# Nanobody mutations against an anti-sigma factor antagonist

The target is an anti-sigma factor antagonist from unclassified Spirochaetota.

Target sequence: MDITISNQTDDMAIVSISGKFTIEDVHPFKDKTGPLIKDTMKTILMNLGEMEYIDSSGIGALILLTNSSKNLNIDLIIYNIQKEIMNVFKIAYLDKFFHIVPAAELKKAFPDIHL

Starting nanobody, numbered sequentially along the chain: DVQLVESGGGLVQAGGSLRLSCAASGFKFIVYSMYWGRQAPGKGREWVSGIGSFSDDTAYASSVKGRFTISRDNAKNTLYLQMNNLKPEDTALYYCVKARGHIGDPEDIDLDDAYWGQGTQVTVSS

Computed backbone of the complex, before any changes:
């Protein structure tokens, strides 16, 4: 798994994940994303467009980050999720739990951000 | 800051129609579910209707289903409520409502942890 943080300001960041998100990646993910969970942060955009696979450990890490974000009124928005992964999320109602927005609509909400 | 400004209320005869509008600002309207609530005289606040961020999910209180239609114009950051076949029991102050954060299903809003506008009065005479 590769994880990058871009467009970072005091109130916004983009987190991009590529490859496979499994148990080996949970600690690196927490280390990279943990500093974003602060009281000045308002929006975290999560680009999953190059994430090819996620297991229960990766899903658990995303749930924890989502809950940590909610506790500080940070809006964590997922976009570009691949169809196969979205179908798995839909079965488990994770598509309703996660704030998932189509990239086209997200561009309208954040017109100055290259997504 | 979140601002929600309702308009379109008024006095109408039973069986009549009204269209409420809500101008929203201070947040990214297009990515949030939006809601209508109401408060009748001497009663608590009541959820009326909700709509998902892309107009694909709508939900209604049983008392208004089939008579009211929620809609949104994301280009104008505006929420609407078309109210048809109005009844005296629909008399209330109507509010535009935004949840504090993301709500997956429109009917799951916590009315006590939400942003409410100033309201627009709807009065239905018999």
């Amino acid at each position: 798994m590769d994880i990058t943080i871009s467009n970072q300001t005091d109130d916004m960041a983009i987190v991009s994940i590529s490859g496979k998100f499994t148990i080996e990646d949970v600690h690196p993910f927490k280390d990279k994303t943990g500093p974003l969970i602060k009281d000045t942060m308002k929006t975290i955009l999560m680009n999953l467009g190059e994430m090819e696979y996620i297991d229960s450990s990766g899903i658990g890490a995303l749930i924890l980050l989502t809950n940590s974000s909610k506790n500080l009124n940070i809006d964590l928005i997922i976009y570009n999720i691949q169809k196969e992964i979205m179908n798995v999320f839909k079965i488990a109602y994770l598509d309703k739990f996660f704030h998932i927005v189509p990239a086209a609509e997200l561009k309208k909400a954040f017109p100055d951000i290259h997504l | 800051d979140v601002q929600l400004v309702e308009s379109g209320g008024g006095l109408v005869q039973a069986g009549g129609s009204l269209r409420l509008s809500c101008a929203a600002s201070g947040f990214k309207f297009i990515v949030y579910s939006m809601y209508w609530g109401r408060q009748a005289p001497g009663k608590g606040r009541e959820w009326v209707s909700g709509i998902g961020s892309f107009s694909d999910d709508t939900a209604y209180a049983s008392s208004v289903k089939g008579r009211f239609t929620i809609s949104r114009d994301n280009a104008k950051n505006t929420l609407y409520l078309q109210m048809n076949n109005l009844k005296p029991e629909d008399t209330a102050l109507y509010y535009c409502v935004k949840a504090r954060g993301h709500i997956g299903d429109p009917e799951d809003i916590d009315l006590d942890d939400a942003y409410w506008g100033q309201g627009t009065q709807v009065t239905v005479s018999s």

All structures here are modeled, and every effect on binding is a prediction, not a measurement.

## Variant 1

Q: The binder's Y32 hydrogen-bonds to target D75, its R100 rests against target N73, and its G104 grazes target K96. What does Y32V+R100I+G104H do?

A: It is predicted to weaken binding greatly. No reliable pose emerges, and the starting design remains the incumbent.

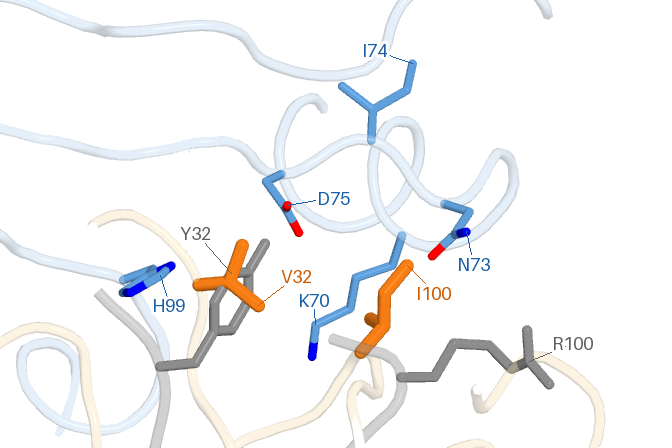
R100I and Y32V near target N73 and D75, with old side chains gray, new ones orange and target residues blue. The close-ups each come from a single predicted structure, whose polar contacts are dashed; the discussion ignores those that don't recur across predictions.

## Variant 2

Q: The binder's K28 hydrogen-bonds to the backbone of target A109 and touches target F110, while its Y32 meets target D75. How does K28L+Y32D+G104F fare?

A: Predicted binding weakens sharply, with no dependable pose. One plausible cause is repulsion between the new aspartate and target D75.

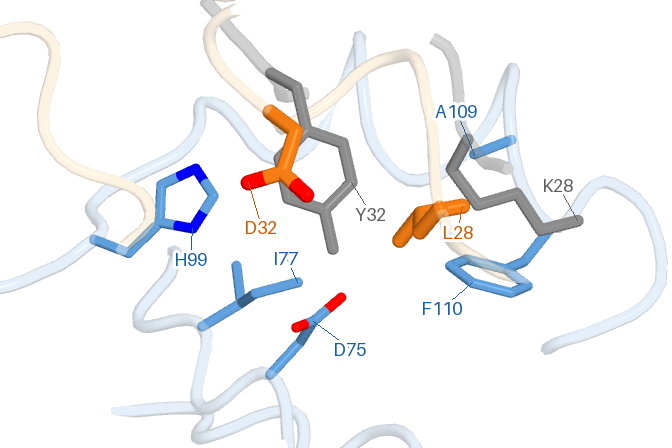
K28L and Y32D with target D75, A109 and F110.

## Variant 3

Q: Binder residues D57 and D105 form salt bridges with target K96, which G104 brushes. What follows from D57S+G104I+D105E?

A: The variant is predicted to weaken binding. It cannot be placed reliably, so no contacts explain the loss.

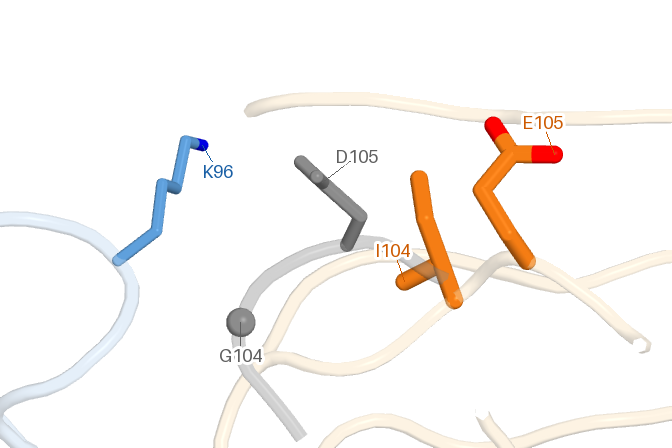
D105E and G104I near target K96, overlaid on the earlier design's pose.

## Variant 4

Q: The binder's I30 lies against target K108 and A109, its Y32 against target D75, and its D105 pairs with target K96. What about I30L+Y32K+D105N?

A: Weaker binding is predicted. Lysine could in principle pair with target D75, but no trustworthy pose supports that.

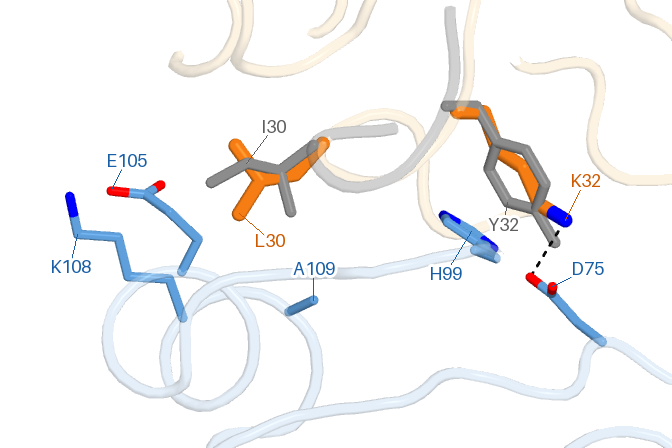
I30L and Y32K with target D75, K108 and A109.

## Variant 5

Q: The binder's V31 touches target H99 and V101, and its backbone hydrogen-bonds to H99. What happens with V31Q+D57T+D105N, which also replaces both partners of target K96?

A: Binding is predicted to weaken greatly, and the pose is uncertain. Polar glutamine may suit the surface around target V101 poorly.

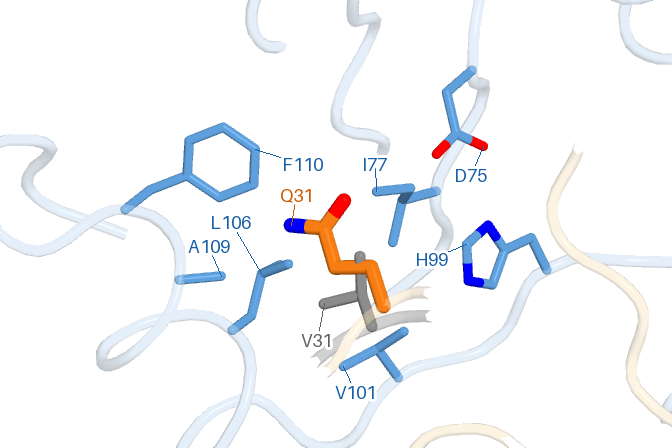
V31Q near target H99 and V101, overlaid on the earlier design's pose.

## Variant 6

Q: The binder's H102 hydrogen-bonds to the backbone of target K96 and F98 and touches target H99, while its Y32 contacts target D75. How does Y32L+H102Y compare?

A: It is predicted to weaken binding severely. Without a credible pose, the two effects cannot be separated.

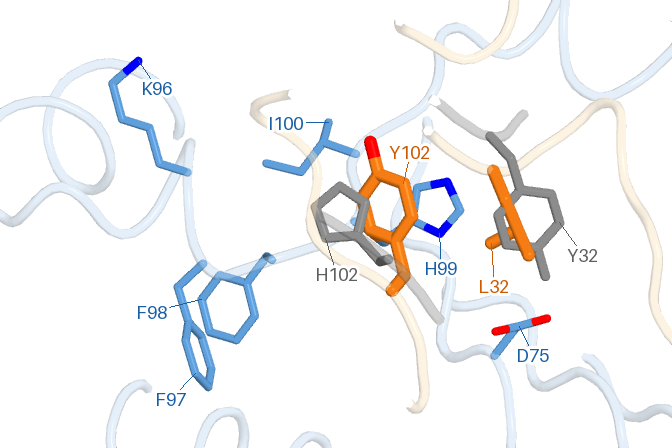
H102Y and Y32L with target D75, K96, F98 and H99.

## Variant 7

Q: The binder's Y32 hydrogen-bonds to target D75, and its D105 pairs with target K96. What does Y32F+D105T do?

A: This pair is predicted to strengthen binding and becomes the incumbent. Binder F32 lies against target D75 and H99, while T105 makes no lasting contact. Neither polar interaction seems essential, and the aromatic ring may matter more than its hydroxyl.

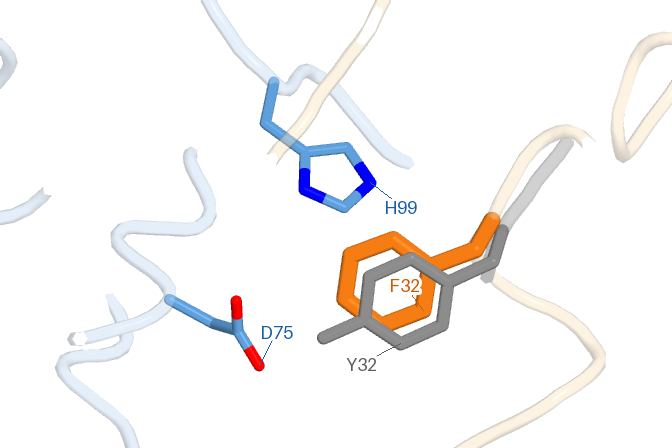
Y32F with target D75 and H99.

## Variant 8

Q: The binder's F54 touches target V101, P102 and E105, its H102 bonds to the target backbone, and its I103 has no regular partner. What comes of F54D+H102W+I103S?

A: Predicted binding weakens greatly, and no reliable pose forms. Aspartate at 54 may both sacrifice nonpolar contact and repel target E105.

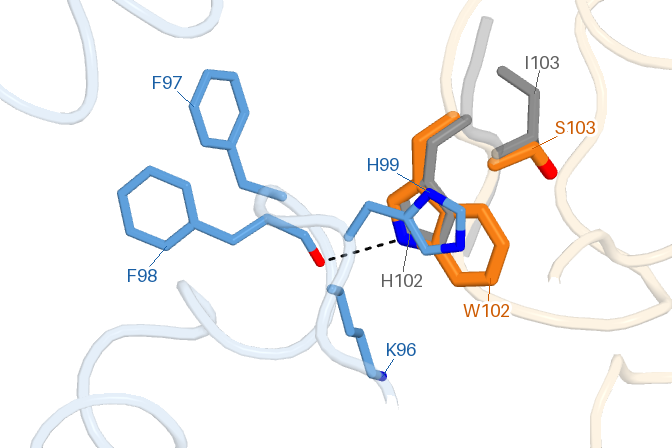
H102W and I103S near target K96, F98 and H99.

## Variant 9

Q: The binder's K28 meets target A109 and F110, its F32 meets target D75 and H99, and its R100 now hydrogen-bonds to target N73 and the K70 backbone. What about K28Q+F32I+R100D?

A: Much weaker binding is predicted, with an unresolved pose. Losing the ring or reversing the charge near target D75 could contribute.

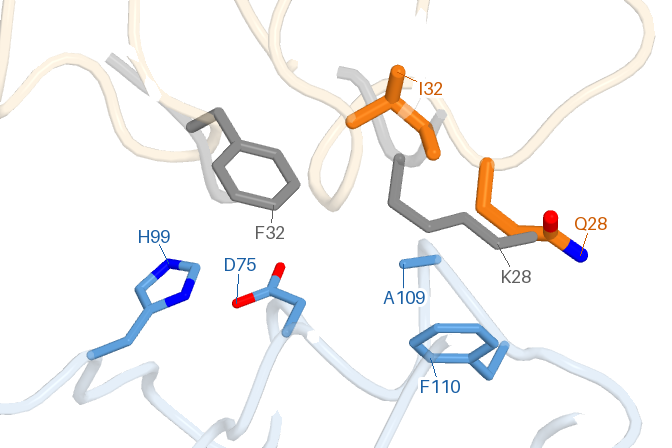
K28Q and F32I with target D75, H99, A109 and F110.

## Variant 10

Q: Binder K28 and I30 together cover target K108, A109 and F110, and binder H102 bonds to the backbone of target K96 and F98. How does K28P+I30R+H102W fare?

A: It is predicted to strengthen binding and takes over as incumbent. Binder P28 touches target F110, and W102 rests on target H99 while keeping the F98 backbone bond. Binder R30 gains a salt bridge with target E105, which may outweigh repulsion from target K108, though no mutation is tested alone.

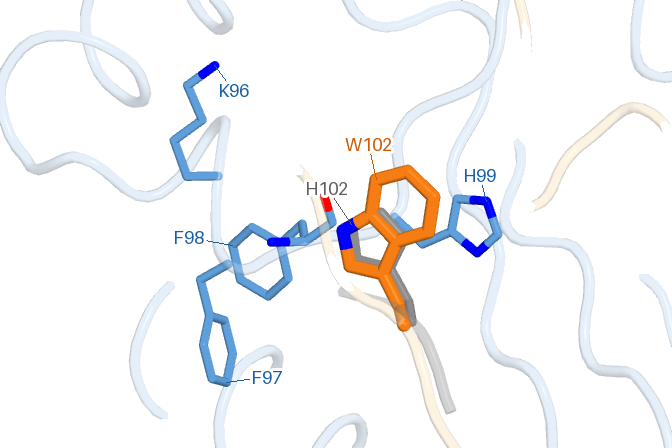
H102W with target K96, F98 and H99.

## Variant 11

Q: Binder F32 and W102 both lean on target H99. What results from F32D+W102L?

A: The pair is predicted to weaken binding drastically. No pose is dependable, perhaps because both rings are gone and an acid is introduced near target D75.

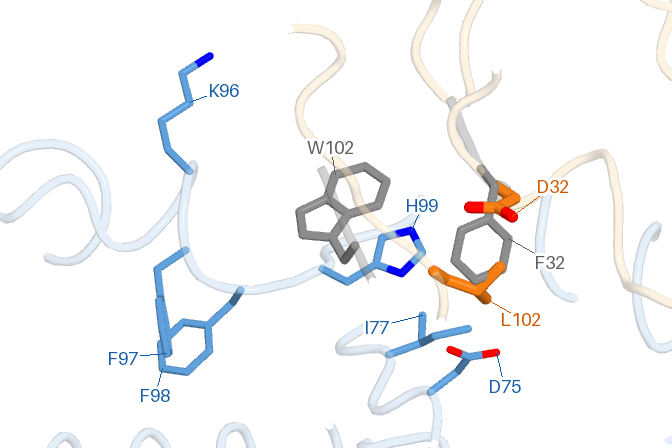
W102L and F32D with target D75, F98 and H99.

## Variant 12

Q: The binder's R30 pairs with target E105, and its F54 touches target V101, P102 and E105. What does R30N+F54L do?

A: Predicted binding weakens. Binder N30 hydrogen-bonds to target E105 without a salt bridge, and L54 touches only E105. Binder R100 and W102 also lose hydrogen bonds. The shorter side chains probably engage this helix and loop less fully.

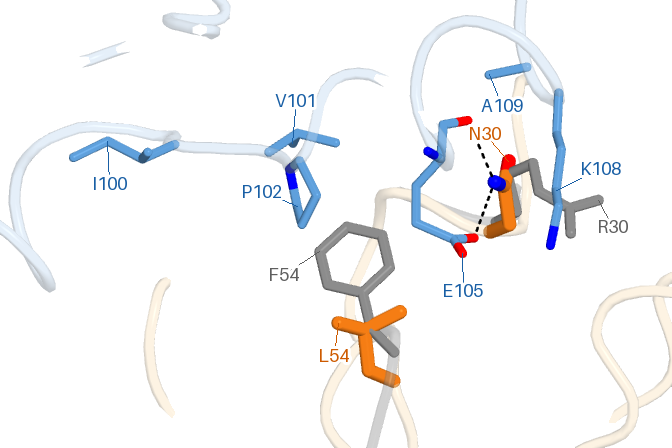
R30N and F54L with target V101, P102 and E105.

## Variant 13

Q: The binder's F32 touches target D75 and H99, and its R100 hydrogen-bonds to target N73. How does F32Y+R100I compare?

A: It is predicted to weaken binding. Binder Y32 regains its bond to target D75 but leaves H99, I100 only skims target N73, and W102 switches its hydrogen bond from target F98 to H99. The restored hydroxyl apparently does not compensate.

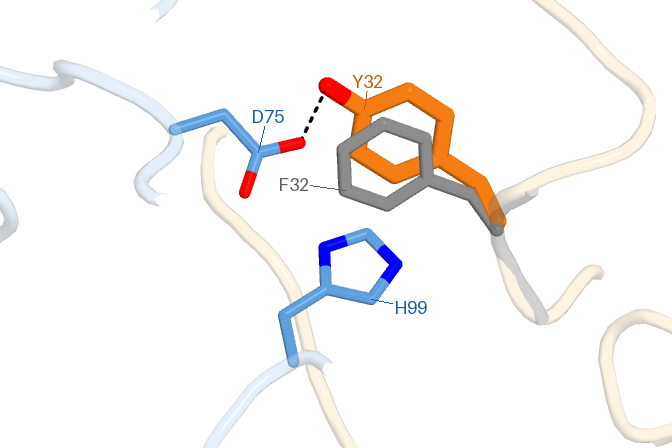
F32Y with target D75 and H99.

## Variant 14

Q: The binder's V31 contacts target H99 and V101, while its I109 and D113 have no consistent partners. What follows from V31I+I109V+D113N?

A: A large weakening of binding is predicted. Binder I31 keeps the backbone bond to target H99, but its side chain meets target V101, E105 and A109. Binder K98 gains a salt bridge with target D75, while binder W102 loses its bond to target F98. These contacts hardly explain so large a drop.

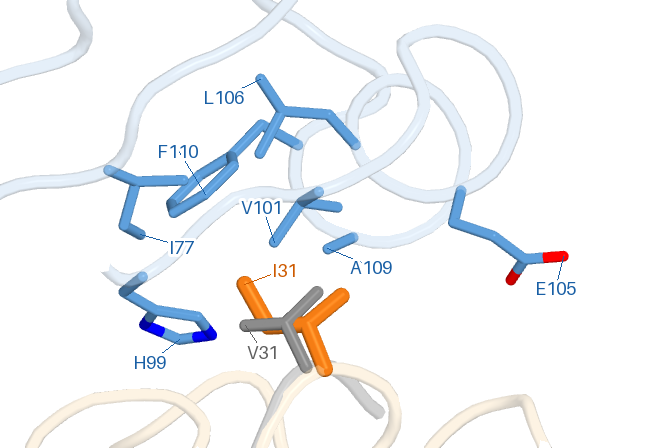
V31I with target H99, V101, E105 and A109.

## Variant 15

Q: The binder's F32 sits against target D75 and H99, and its R100 bonds to target N73. What about F32H+R100E?

A: Binding is predicted to weaken greatly, with no convincing pose. Histidine may be too polar here, or glutamate unwelcome near target D75.

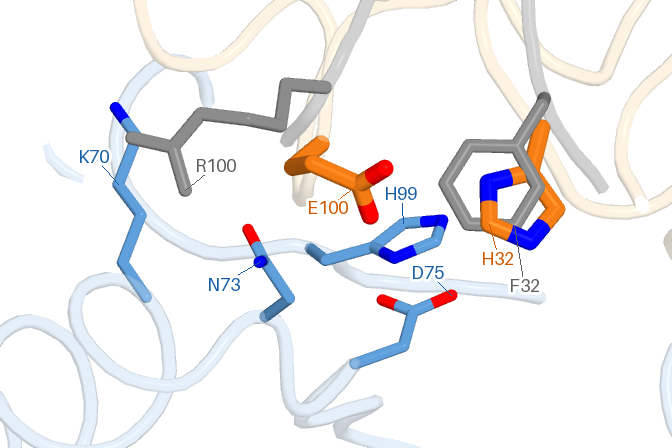
F32H and R100E with target N73, D75 and H99.

## Variant 16

Q: The binder's V31 touches target H99 and V101, while its S33 and I103 lack stable contacts. What does V31I+S33N+I103S do?

A: The variant is predicted to strengthen binding and becomes the incumbent. Binder I31 keeps both contacts and reaches target A109, while N33 and S103 stay unengaged. Binder Y115 replaces R100 in hydrogen-bonding to target N73. V31I also appears in variant 14, so the accompanying mutations seem decisive, perhaps through loop shape.

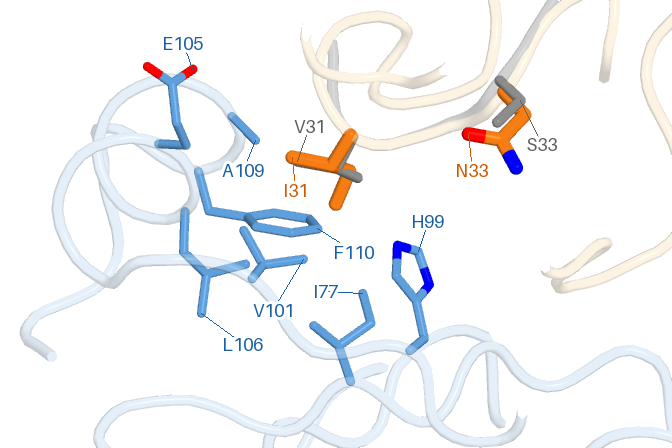
V31I and S33N near target H99, V101 and A109.

## Variant 17

Q: The binder's R100 bonds to the backbone of target K70 and touches target N73, while its W102 bonds to the backbone of target K96 and F98. How does R100W+W102Q fare?

A: Much weaker binding is predicted. Binder W100 spreads over target T66, S69, K70 and I74, and binder D113 and K98 gain salt bridges with target K70 and D75, respectively. Yet Q102 only grazes target F98 and H99, suggesting that the new contacts cannot replace the lost anchor.

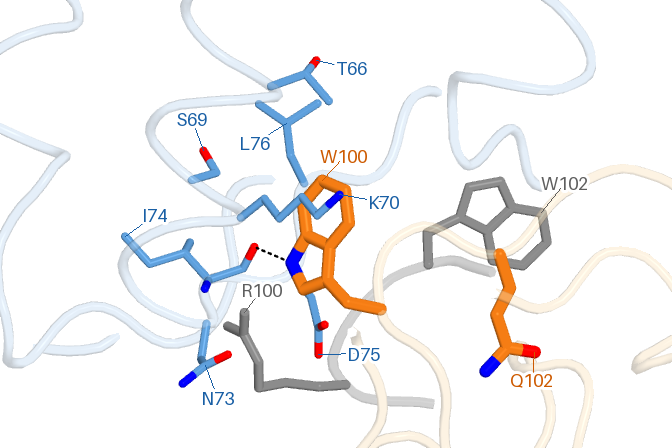
R100W and W102Q with target T66, S69, K70 and I74.

## Variant 18

Q: The binder's R30 pairs with target E105, and its G101 brushes target N73 and D75. What results from R30Y+G101A?

A: It is predicted to weaken binding greatly. Binder Y30 bonds to the backbone of target E105 and A109 but forms no salt bridge, and A101 touches target K70. Binder R100 and Y115 lose their hydrogen bonds, and I31 no longer rests on target H99. The lost charge or a less flexible CDR3 could be responsible.

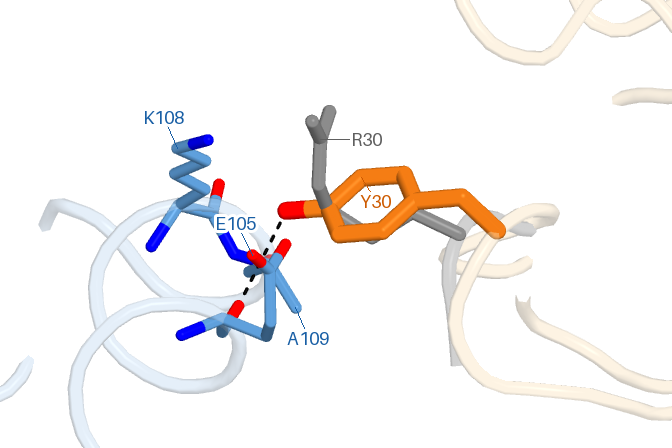
R30Y with target E105, K108 and A109.

## What this target wants

Variant 16 is the best overall, with a confidently modeled interface and far stronger predicted binding than the start. It carries K28P+I30R+V31I+Y32F+S33N+H102W+I103S+D105T.

Final sequence: DVQLVESGGGLVQAGGSLRLSCAASGFPFRIFNMYWGRQAPGKGREWVSGIGSFSDDTAYASSVKGRFTISRDNAKNTLYLQMNNLKPEDTALYYCVKARGWSGTPEDIDLDDAYWGQGTQVTVSS

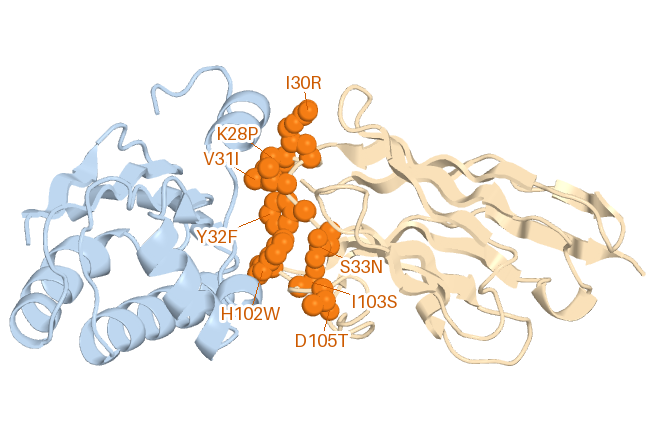
The final complex, with the target pale blue, the binder pale orange and side chains that differ from the start as orange spheres.

The predictions favor surrounding target H99 with a branched nonpolar residue at binder position 31, phenylalanine at 32, and tryptophan at 102, which also bonds to the target backbone. Along the target's last helix and adjoining loops, they favor arginine at binder position 30 for E105, phenylalanine at 54 for P102, and proline at 28 for F110. Binder R100 and Y115 supply hydrogen bonds to the target's K70 backbone and N73, while salt bridges to target K96 appear dispensable.

The predictions disfavor acids at binder positions 32, 54 and 100, losing the ring at 32, 54 or 102, and replacing R30 or R100. Because mutations always come in groups, each preference is an inference.